Q: The target is a pyridoxamine 5'-phosphate oxidase-related FMN-binding protein from Kribbella: MVVENAFITTAHRIVWCTVATVDTRGRPRSRILHPYWEYDGHALTGWIVTRATPLKVNHLASSPYVSCSYWDATQDVAIADCQAEWVDHIPTRHRVWELYRDAPAPLGFDFWSAFPDGPAAQTPSLLRLTPYRLRVTDLDTLSGRKPALTWRAAS

The starting minibinder is: MSLDELFKEFAKLLKKFIKQYDQNEPFIEIMQTWQALAKVFRQIKEQVDKLEKEKGETDPEAKKYVKKYNKSKKDFDKERKKMQKLLMENM

The two are predicted to dock like this:
């Protein structure tokens, strides 16, 4: 019944999501990325191992926010609106690479298999996502049989 | 899986990866094949290292499998560059 766990269940089943950033003029731009989420009972954190393209870097420098949207044909939906920050801290990068490596397929991926120099090499880049809003819905929500699950960070 | 079965599975997945890459199959499918291949490769390394430790570096059986592992590693390293390229293009 914890919204964070419901979010992770849907997100980790669907695996790939649309991640939206905002340009310097307030216009959205999106791409498909592969986040990993963890919940320790207190805080939900998202991680994305990604290429720091000029577009992503420029958008996040101007507006450090992303919206992550999961959807599939079953009409399951999970959305996280997040603050995003690049992470260079090597122990954190190492732990995240282990999270992906140890996760079951199709969520998991062994980044050492493709990047043998390891997380200290700083390539690929790492984003930390800190959600401030979550929403989880399914077909029953769309059919009016139950309410959406929502959560907002305390401020 | 036995070590012989792991080497057979490695060869099968490697062939599949090469075919998928050459035929421009969807990135996610290629990524999944690579992940399976990398897992088998890791299991081979673990079992070969264990065998060598248990039997010694001079043991004929250990030498045989170390040689097979080194060939598999060479093949894996060659194909890794393709997976790196795809990852940087799609992530």
């Amino acid at each position: 019944m914890v919204v964070e766990n419901a979010f992770i269940t849907t997100a980790h089943r669907i695996v790939w999501c649309t991640v939206a950033t905002v340009d310097t003029r307030g216009r959205p731009r999106s791409r498909i990325l592969h986040p990993y989420w963890e919940y320790d009972g207190h805080a939900l954190t998202g991680w994305i191992v990604t290429r720091a393209t000029p577009l992503k870097v420029n958008h996040l420098a101007s507006s450090p926010y992303v919206s992550c949207s999961y959807w599939d044909a079953t009409q399951d939906v999970a959305i996280a609106d997040c603050q995003a920050e690049w992470v260079d801290h090597i122990p954190t990068r190492h732990r995240v690479w282990e999270l992906y490596r140890d996760a079951p397929a199709p969520l998991g991926f062994d980044f050492w298999s493709a990047f043998p120099d390891g997380p200290a090499a700083q390539t690929p880049s790492l984003l930390r996502l800190t959600p401030y809003r979550l929403r989880v819905t399914d077909l029953d929500t769309l059919s009016g049989r139950k309410p959406a699950l929502t959560w907002r960070a305390a401020s | 899986m036995s070590l012989d079965e792991l080497f057979k599975e490695f060869a099968k997945l490697l062939k599949k990866f090469i075919k998928q890459y050459d035929q421009n199959e969807p990135f996610i499918e290629i990524m999944q094949t690579w992940q399976a291949l990398a897992k088998v490769f890791r299991q081979i390394k673990e079992q070969v290292d264990k065998l060598e430790k248990e039997k010694g570096e001079t043991d004929p059986e250990a030498k045989k499998y170390v040689k097979k592992y080194n060939k598999s590693k060479k093949d894996f390293d060659k194909e890794r560059k393709k997976m790196q390229k795809l990852l940087m293009e799609n992530m």

Where do they meet?

A: The target offers aromatic side chains (Trp16, His34, Phe109, Phe111, Phe115), mostly on loops, with polar partners at Asp110 and Ser113 and a stretch from Val49 to Arg51. All structures and outcomes here are computed, not measured, and may be mistaken. Each mutant is built on and compared with the reference, the best design so far.

Q: On the binder, Phe27 in helix 2 touches target Trp16, and Leu87 in helix 3 touches target Phe109 and Phe115. Is F27Y with L87A favourable?

A: It is predicted to be neutral, so the reference stays. Tyr27 still meets Trp16, while Ala87 keeps only Phe115. Leucine's contact with Phe109 seems dispensable.

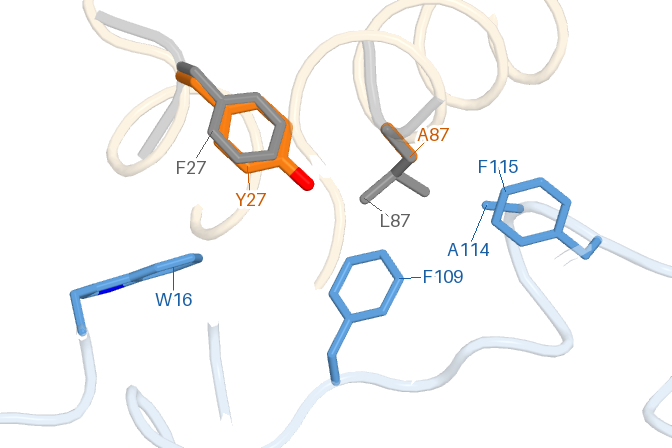
L87A and F27Y, with old side chains gray, new ones orange, and target Trp16, Phe109 and Phe115 blue. Dashes in these pictures mark polar contacts in a single prediction; a bond that most other predictions lack is treated as absent in the text.

Q: Binder Arg80, in helix 3, hydrogen-bonds to the target's Ser113 backbone and lies against Ser113, Ala114 and Pro116. Does R80Y preserve, improve or reduce binding?

A: Predicted binding is greatly reduced. Tyr80 keeps Ala114 and Pro116 but loses Ser113, probably because a rigid ring cannot place a donor where flexible arginine does.

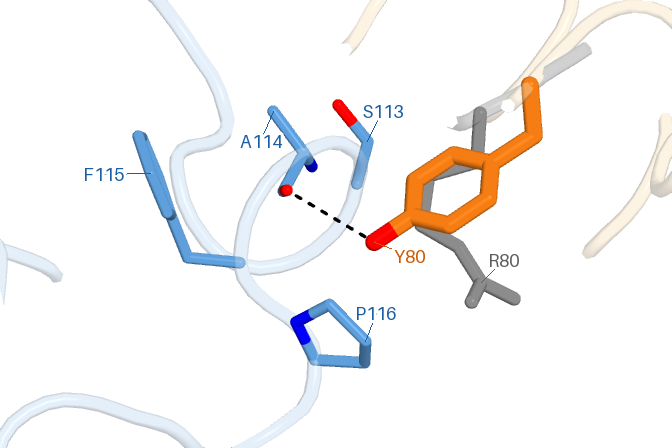
R80Y with target Ser113, Ala114 and Pro116.

Q: Is L87M, at the binder leucine touching target Phe109 and Phe115, an improvement or a regression?

A: Neither; it is modelled on par. Met87 adds target Phe111, apparently too small a gain to matter.

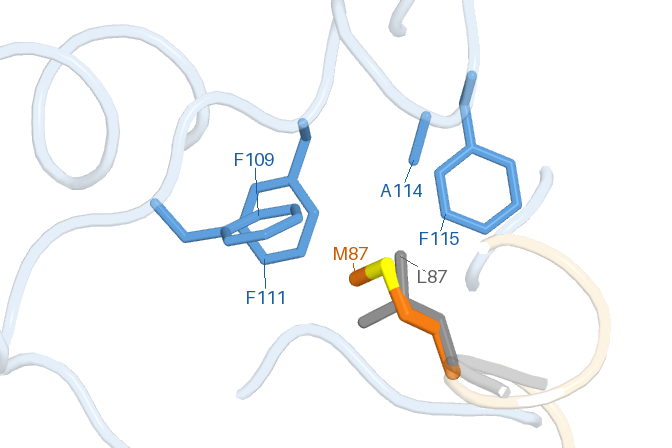
L87M with target Phe109, Phe111 and Phe115.

Q: Binder Gln35, in helix 2, touches target Phe109 and hydrogen-bonds to the Asp110 backbone. Binder Phe76, in helix 3, grazes target Ser113. Is Q35M with F76L bad news?

A: Yes, predicted binding is weaker. Met35 keeps Phe109 without the hydrogen bond, and Leu76 makes no lasting contact. The lost bond is a plausible cause, though either substitution could contribute.

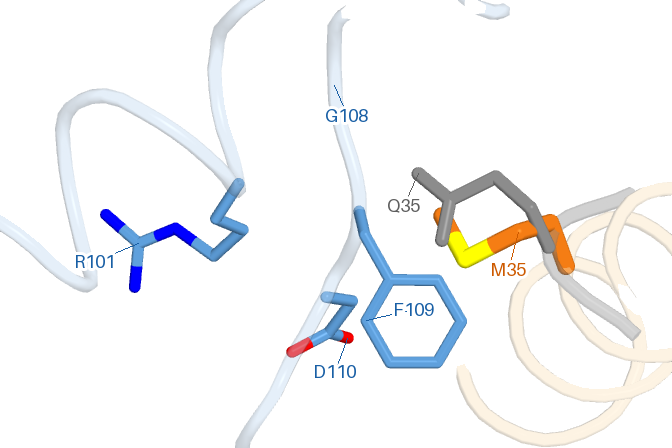
Q35M with target Gly108, Phe109 and Asp110.

Q: Binder Phe27 rests on target Trp16, and binder Ala38, in helix 2, just reaches target Ser113. Is F27I with A38V worth synthesizing for tighter binding?

A: Probably not; computed binding looks unchanged. Ile27 loses Trp16 while Val38 settles against Ser113. The effects may cancel, or both may be small.

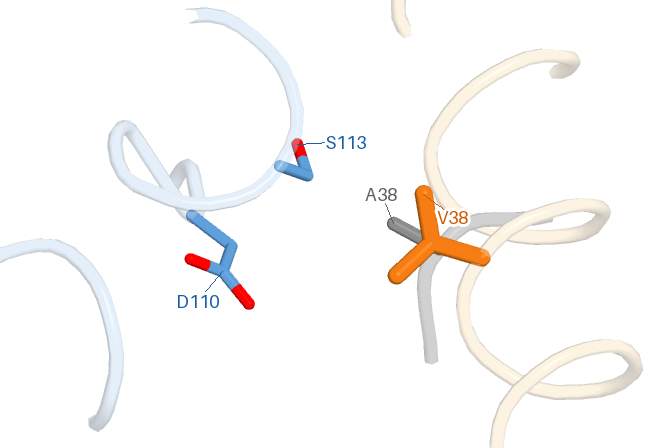
A38V with target Asp110 and Ser113.

Q: Binder Arg42, in helix 2, forms a salt bridge with target Asp110. Is R42H favourable?

A: It is neutral in the prediction. His42 loses the bridge, while binder Gln35 gains contact with Asp110. The bridge may be worth little, as is common where water competes for the charges.

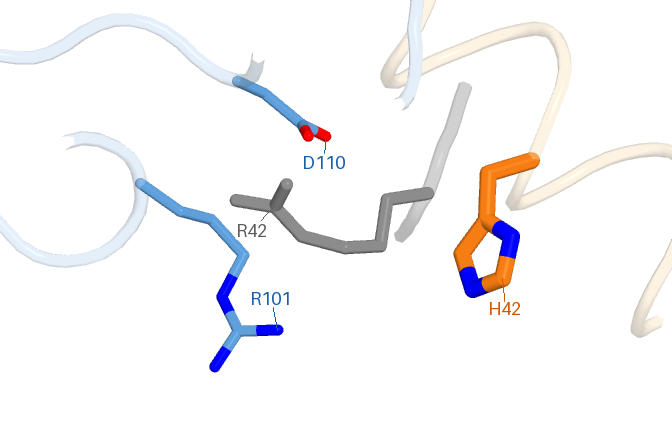
R42H with target Arg101 and Asp110.

Q: Binder Lys39, in helix 2, has no stable target contact, and binder Leu87 touches target Phe109 and Phe115. What does K39R with L87W do to binding?

A: Predicted binding improves, and this mutant becomes the reference. Trp87 spans target Val49, Thr50, Arg51, Phe111, Phe115 and Pro124. Binder Met91 gives up packing against Val49, Thr50 and Pro124 for target Trp16 and Leu33. Arg39 finds no steady partner, so the likelier cause is the broad indole filling space that leucine and methionine cannot, although the substitutions come together.

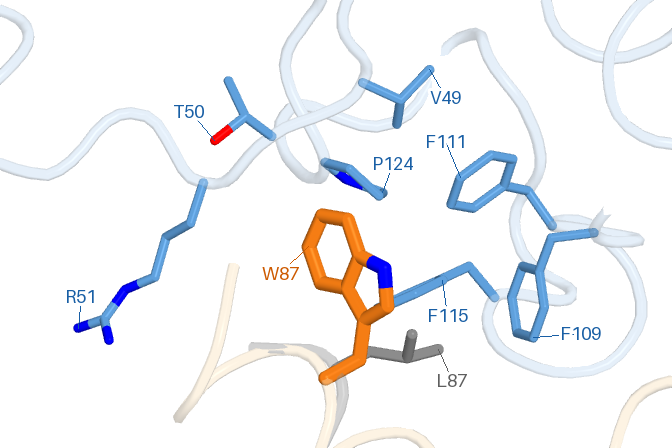
L87W with target Val49, Thr50, Arg51, Phe111, Phe115 and Pro124.

Q: Binder Ala38 grazes target Ser113, and binder Met83, in helix 3, grazes target Phe109 and Ala114. Is A38L with M83E an improvement or a regression?

A: A large predicted regression. Leu38 presses on target Asp110 and Ser113, and Glu83 hydrogen-bonds to Ser113 and touches Ala114. However, binder Trp34 loses Phe109 and binder Arg80 loses Ala114. Crowding, a partly buried charge, or both may outweigh the new contacts.

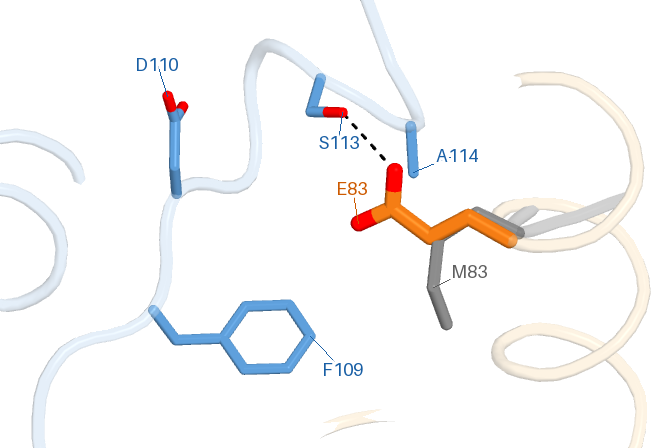
M83E with target Phe109, Ser113 and Ala114.

Q: Binder Ile28, in helix 2, touches target Trp16, and binder Arg80 bonds to the target's Ser113 backbone. Is I28L with R80L bad news?

A: Yes, binding is expected to weaken. Leu28 keeps Trp16, but Leu80 cannot make the hydrogen bond. Binder Phe27 also loses Trp16, and binder Trp34 loses packing against target Phe109 and Ser113. As with R80Y, the missing backbone bond is a likely contributor, even though binder Gln35 now bonds to Ser113.

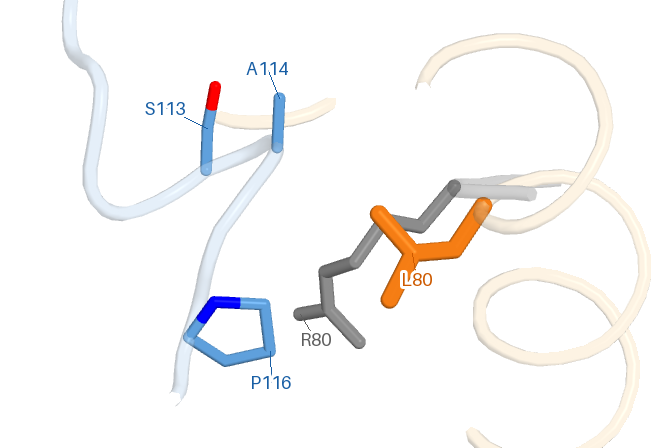
R80L with target Ser113, Ala114 and Pro116.

Q: Binder Met31, in helix 2, lies against target Trp16 and Phe109. Is M31Y worth synthesizing?

A: Likely yes; predicted binding improves, and Tyr31 joins the reference. It keeps both contacts and adds packing and a hydrogen bond with target His34. Binder Gln35 shifts its backbone bond from target Asp110 to Gly108. A ring probably fits this aromatic cluster better than a flexible chain does.

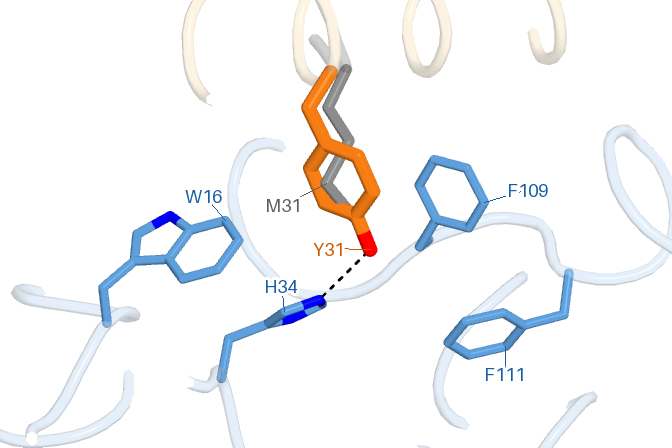
M31Y with target Trp16, His34 and Phe109.

Q: Binder Arg42 pairs with target Asp110 and touches the target's like-charged Arg101, while binder Phe76 now rests on target Ser113. Is R42L with F76E favourable?

A: No, it is computed to be unfavourable. Leu42 loses its hold on the target, and Glu76 only skims Ser113. Since R42H loses the bridge harmlessly, suspicion falls on Glu76, though it is not tested alone.

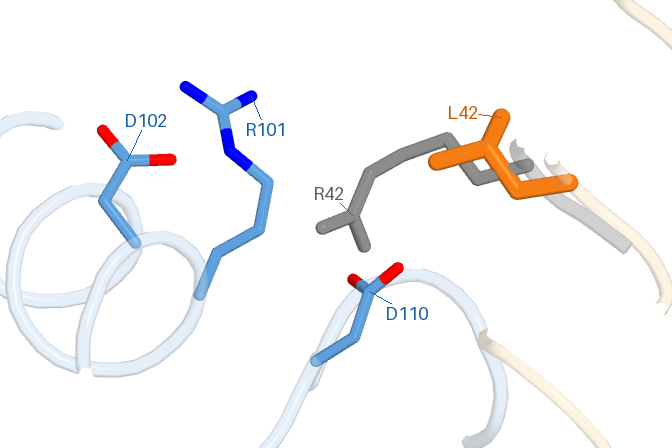
R42L with target Arg101 and Asp110.

Q: Binder Tyr31 touches target Trp16, His34 and Phe109 and bonds to His34, while binder Ala38 grazes target Asp110 and Ser113. Does Y31F with A38S preserve, improve or reduce binding?

A: Predicted binding is preserved, and the reference stays. Phe31 keeps the packing without the hydrogen bond, and Ser38 remains marginal. This suggests the ring matters more than its hydroxyl.

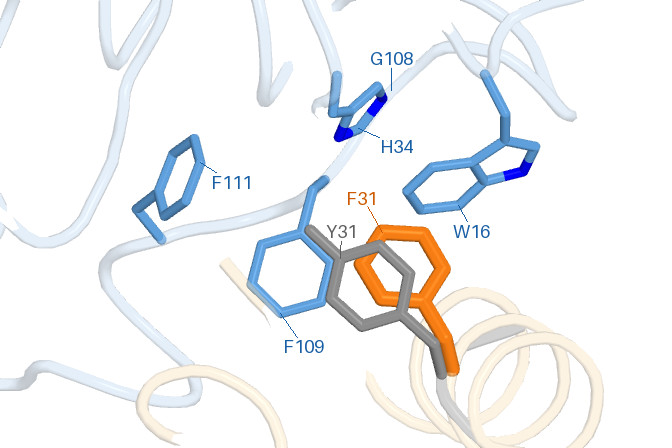
Y31F with target Trp16, His34 and Phe109.

Q: Is A38M alone, at that alanine beside target Asp110 and Ser113, an improvement or a regression?

A: A modelled regression. Met38 lies against Ser113, and binder Arg42 loses its bridge to Asp110. That bridge seems dispensable in R42H, so crowding may be the real cost, consistent with tolerance of the valine and serine mutants but not the leucine one.

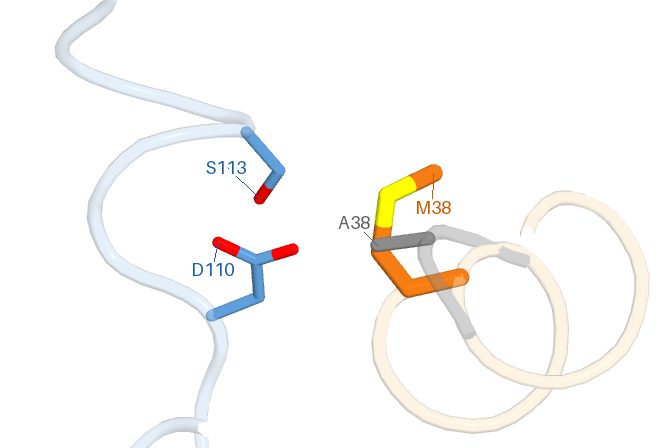
A38M with target Asp110 and Ser113.

Q: Binder Arg80 bonds to target Ser113, and binder Trp87 covers the target patch around Val49, Phe111 and Pro124. Is R80I with W87A bad news?

A: Yes, predicted binding falls sharply. Ile80 retains only target Ala114, and Ala87 only target Phe115. Losing the backbone bond and the broad packing probably both hurt, in unknown shares.

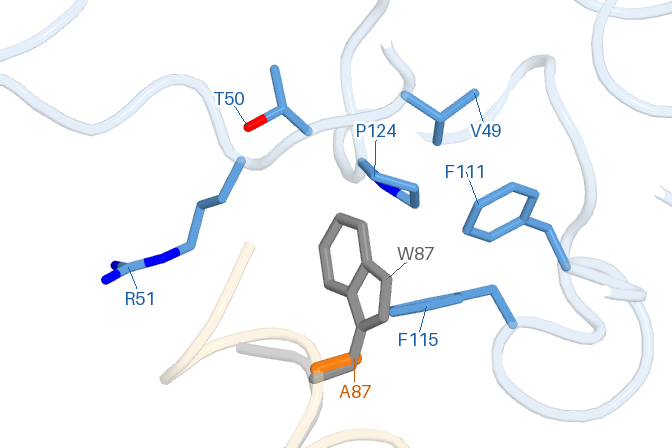
W87A with target Val49, Phe111, Phe115 and Pro124.

Q: Binder Ile28 touches target Trp16, and binder Tyr31 sits among target Trp16, His34 and Phe109. Is I28A with Y31K worth synthesizing?

A: No, it is predicted to bind worse. Ala28 still reaches Trp16. Lys31 touches Trp16 and Phe109 and bonds to His34, but no longer packs against it. A hydrogen bond seems a poor replacement for the ring, though the smaller Ala28 may also cost something.

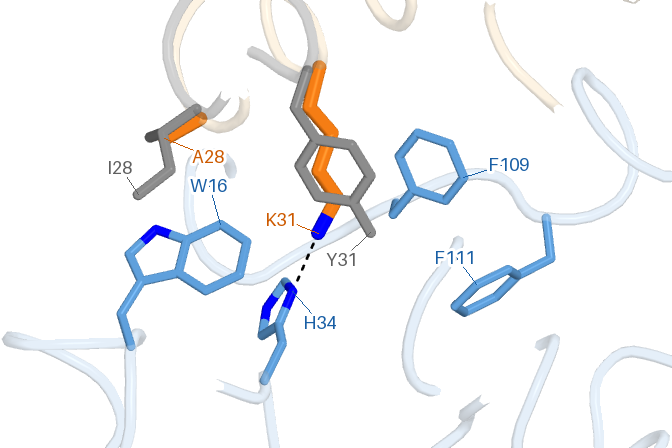
Y31K and I28A with target Trp16, His34 and Phe109.

Q: Binder Gln32, in helix 2, has no regular target partner, while binder Gln35 touches target Phe109 and bonds to the Gly108 backbone. Is Q32W with Q35I favourable?

A: No, the prediction is unfavourable. Trp32 reaches target Pro106, and Ile35 keeps Phe109 without the bond. This echoes the Q35M mutant and hints that position 35 needs a polar group, although neither mutant isolates it.

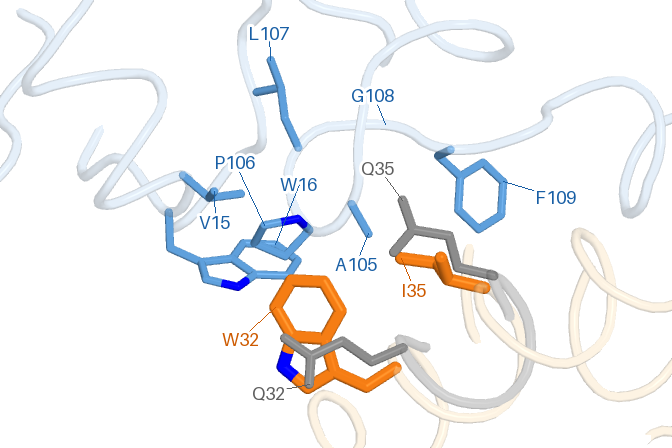
Q35I and Q32W with target Pro106, Gly108 and Phe109.

Q: Binder Arg39 now brushes target Ala103 and Ala105. Is binding preserved, improved or reduced by R39L?

A: It is predicted to be preserved, leaving the reference unchanged. Leu39 makes no lasting contact. Arginine seems unnecessary here, which supports Trp87 as the source of the earlier gain.

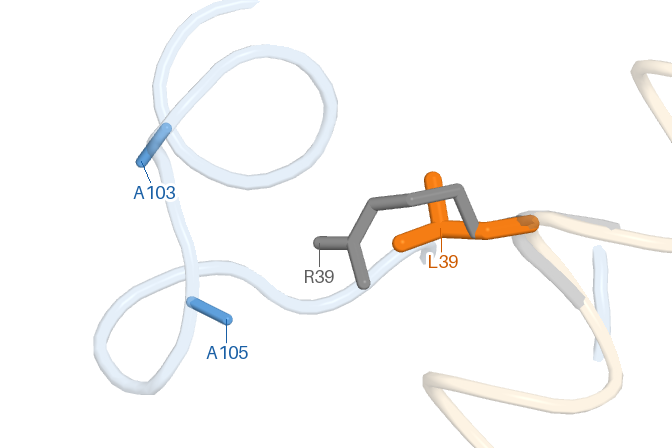
R39L with target Ala103 and Ala105.

Q: Which design comes out best?

A: The one carrying M31Y, K39R and L87W, predicted to bind better than the start and modelled with a confident interface: MSLDELFKEFAKLLKKFIKQYDQNEPFIEIYQTWQALARVFRQIKEQVDKLEKEKGETDPEAKKYVKKYNKSKKDFDKERKKMQKLWMENM

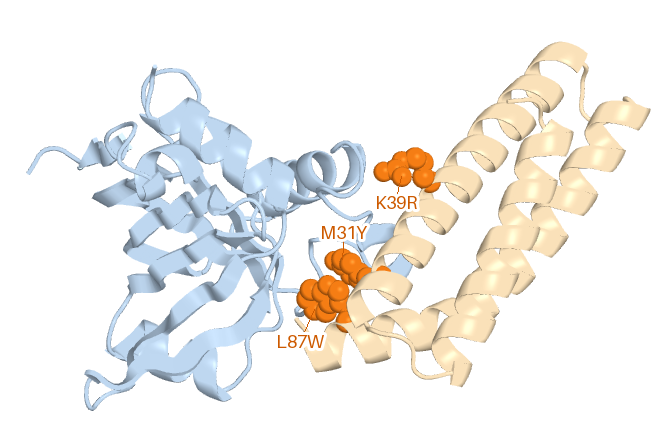
The final complex, with the target pale blue, the binder pale orange, and the M31Y, K39R and L87W side chains as orange spheres.

Q: What does this target want from a binder?

A: The predictions favour an aromatic ring at binder position 31, against target Trp16, His34 and Phe109, and tryptophan at 87, reaching target Val49, Phe111, Phe115 and Pro124. They also favour side chains that hydrogen-bond to the target's loop backbone: arginine at 80 and, less certainly, glutamine at 35. Binder Trp34, Gln84, Met88 and Met91 contribute contacts too, but are never substituted.

Binder positions 27, 39 and 42 appear tolerant. The predictions argue against long side chains at 38, nonpolar replacements for the backbone-bonding residues and, on the evidence of paired substitutions only, charges at 31, 76 or 83.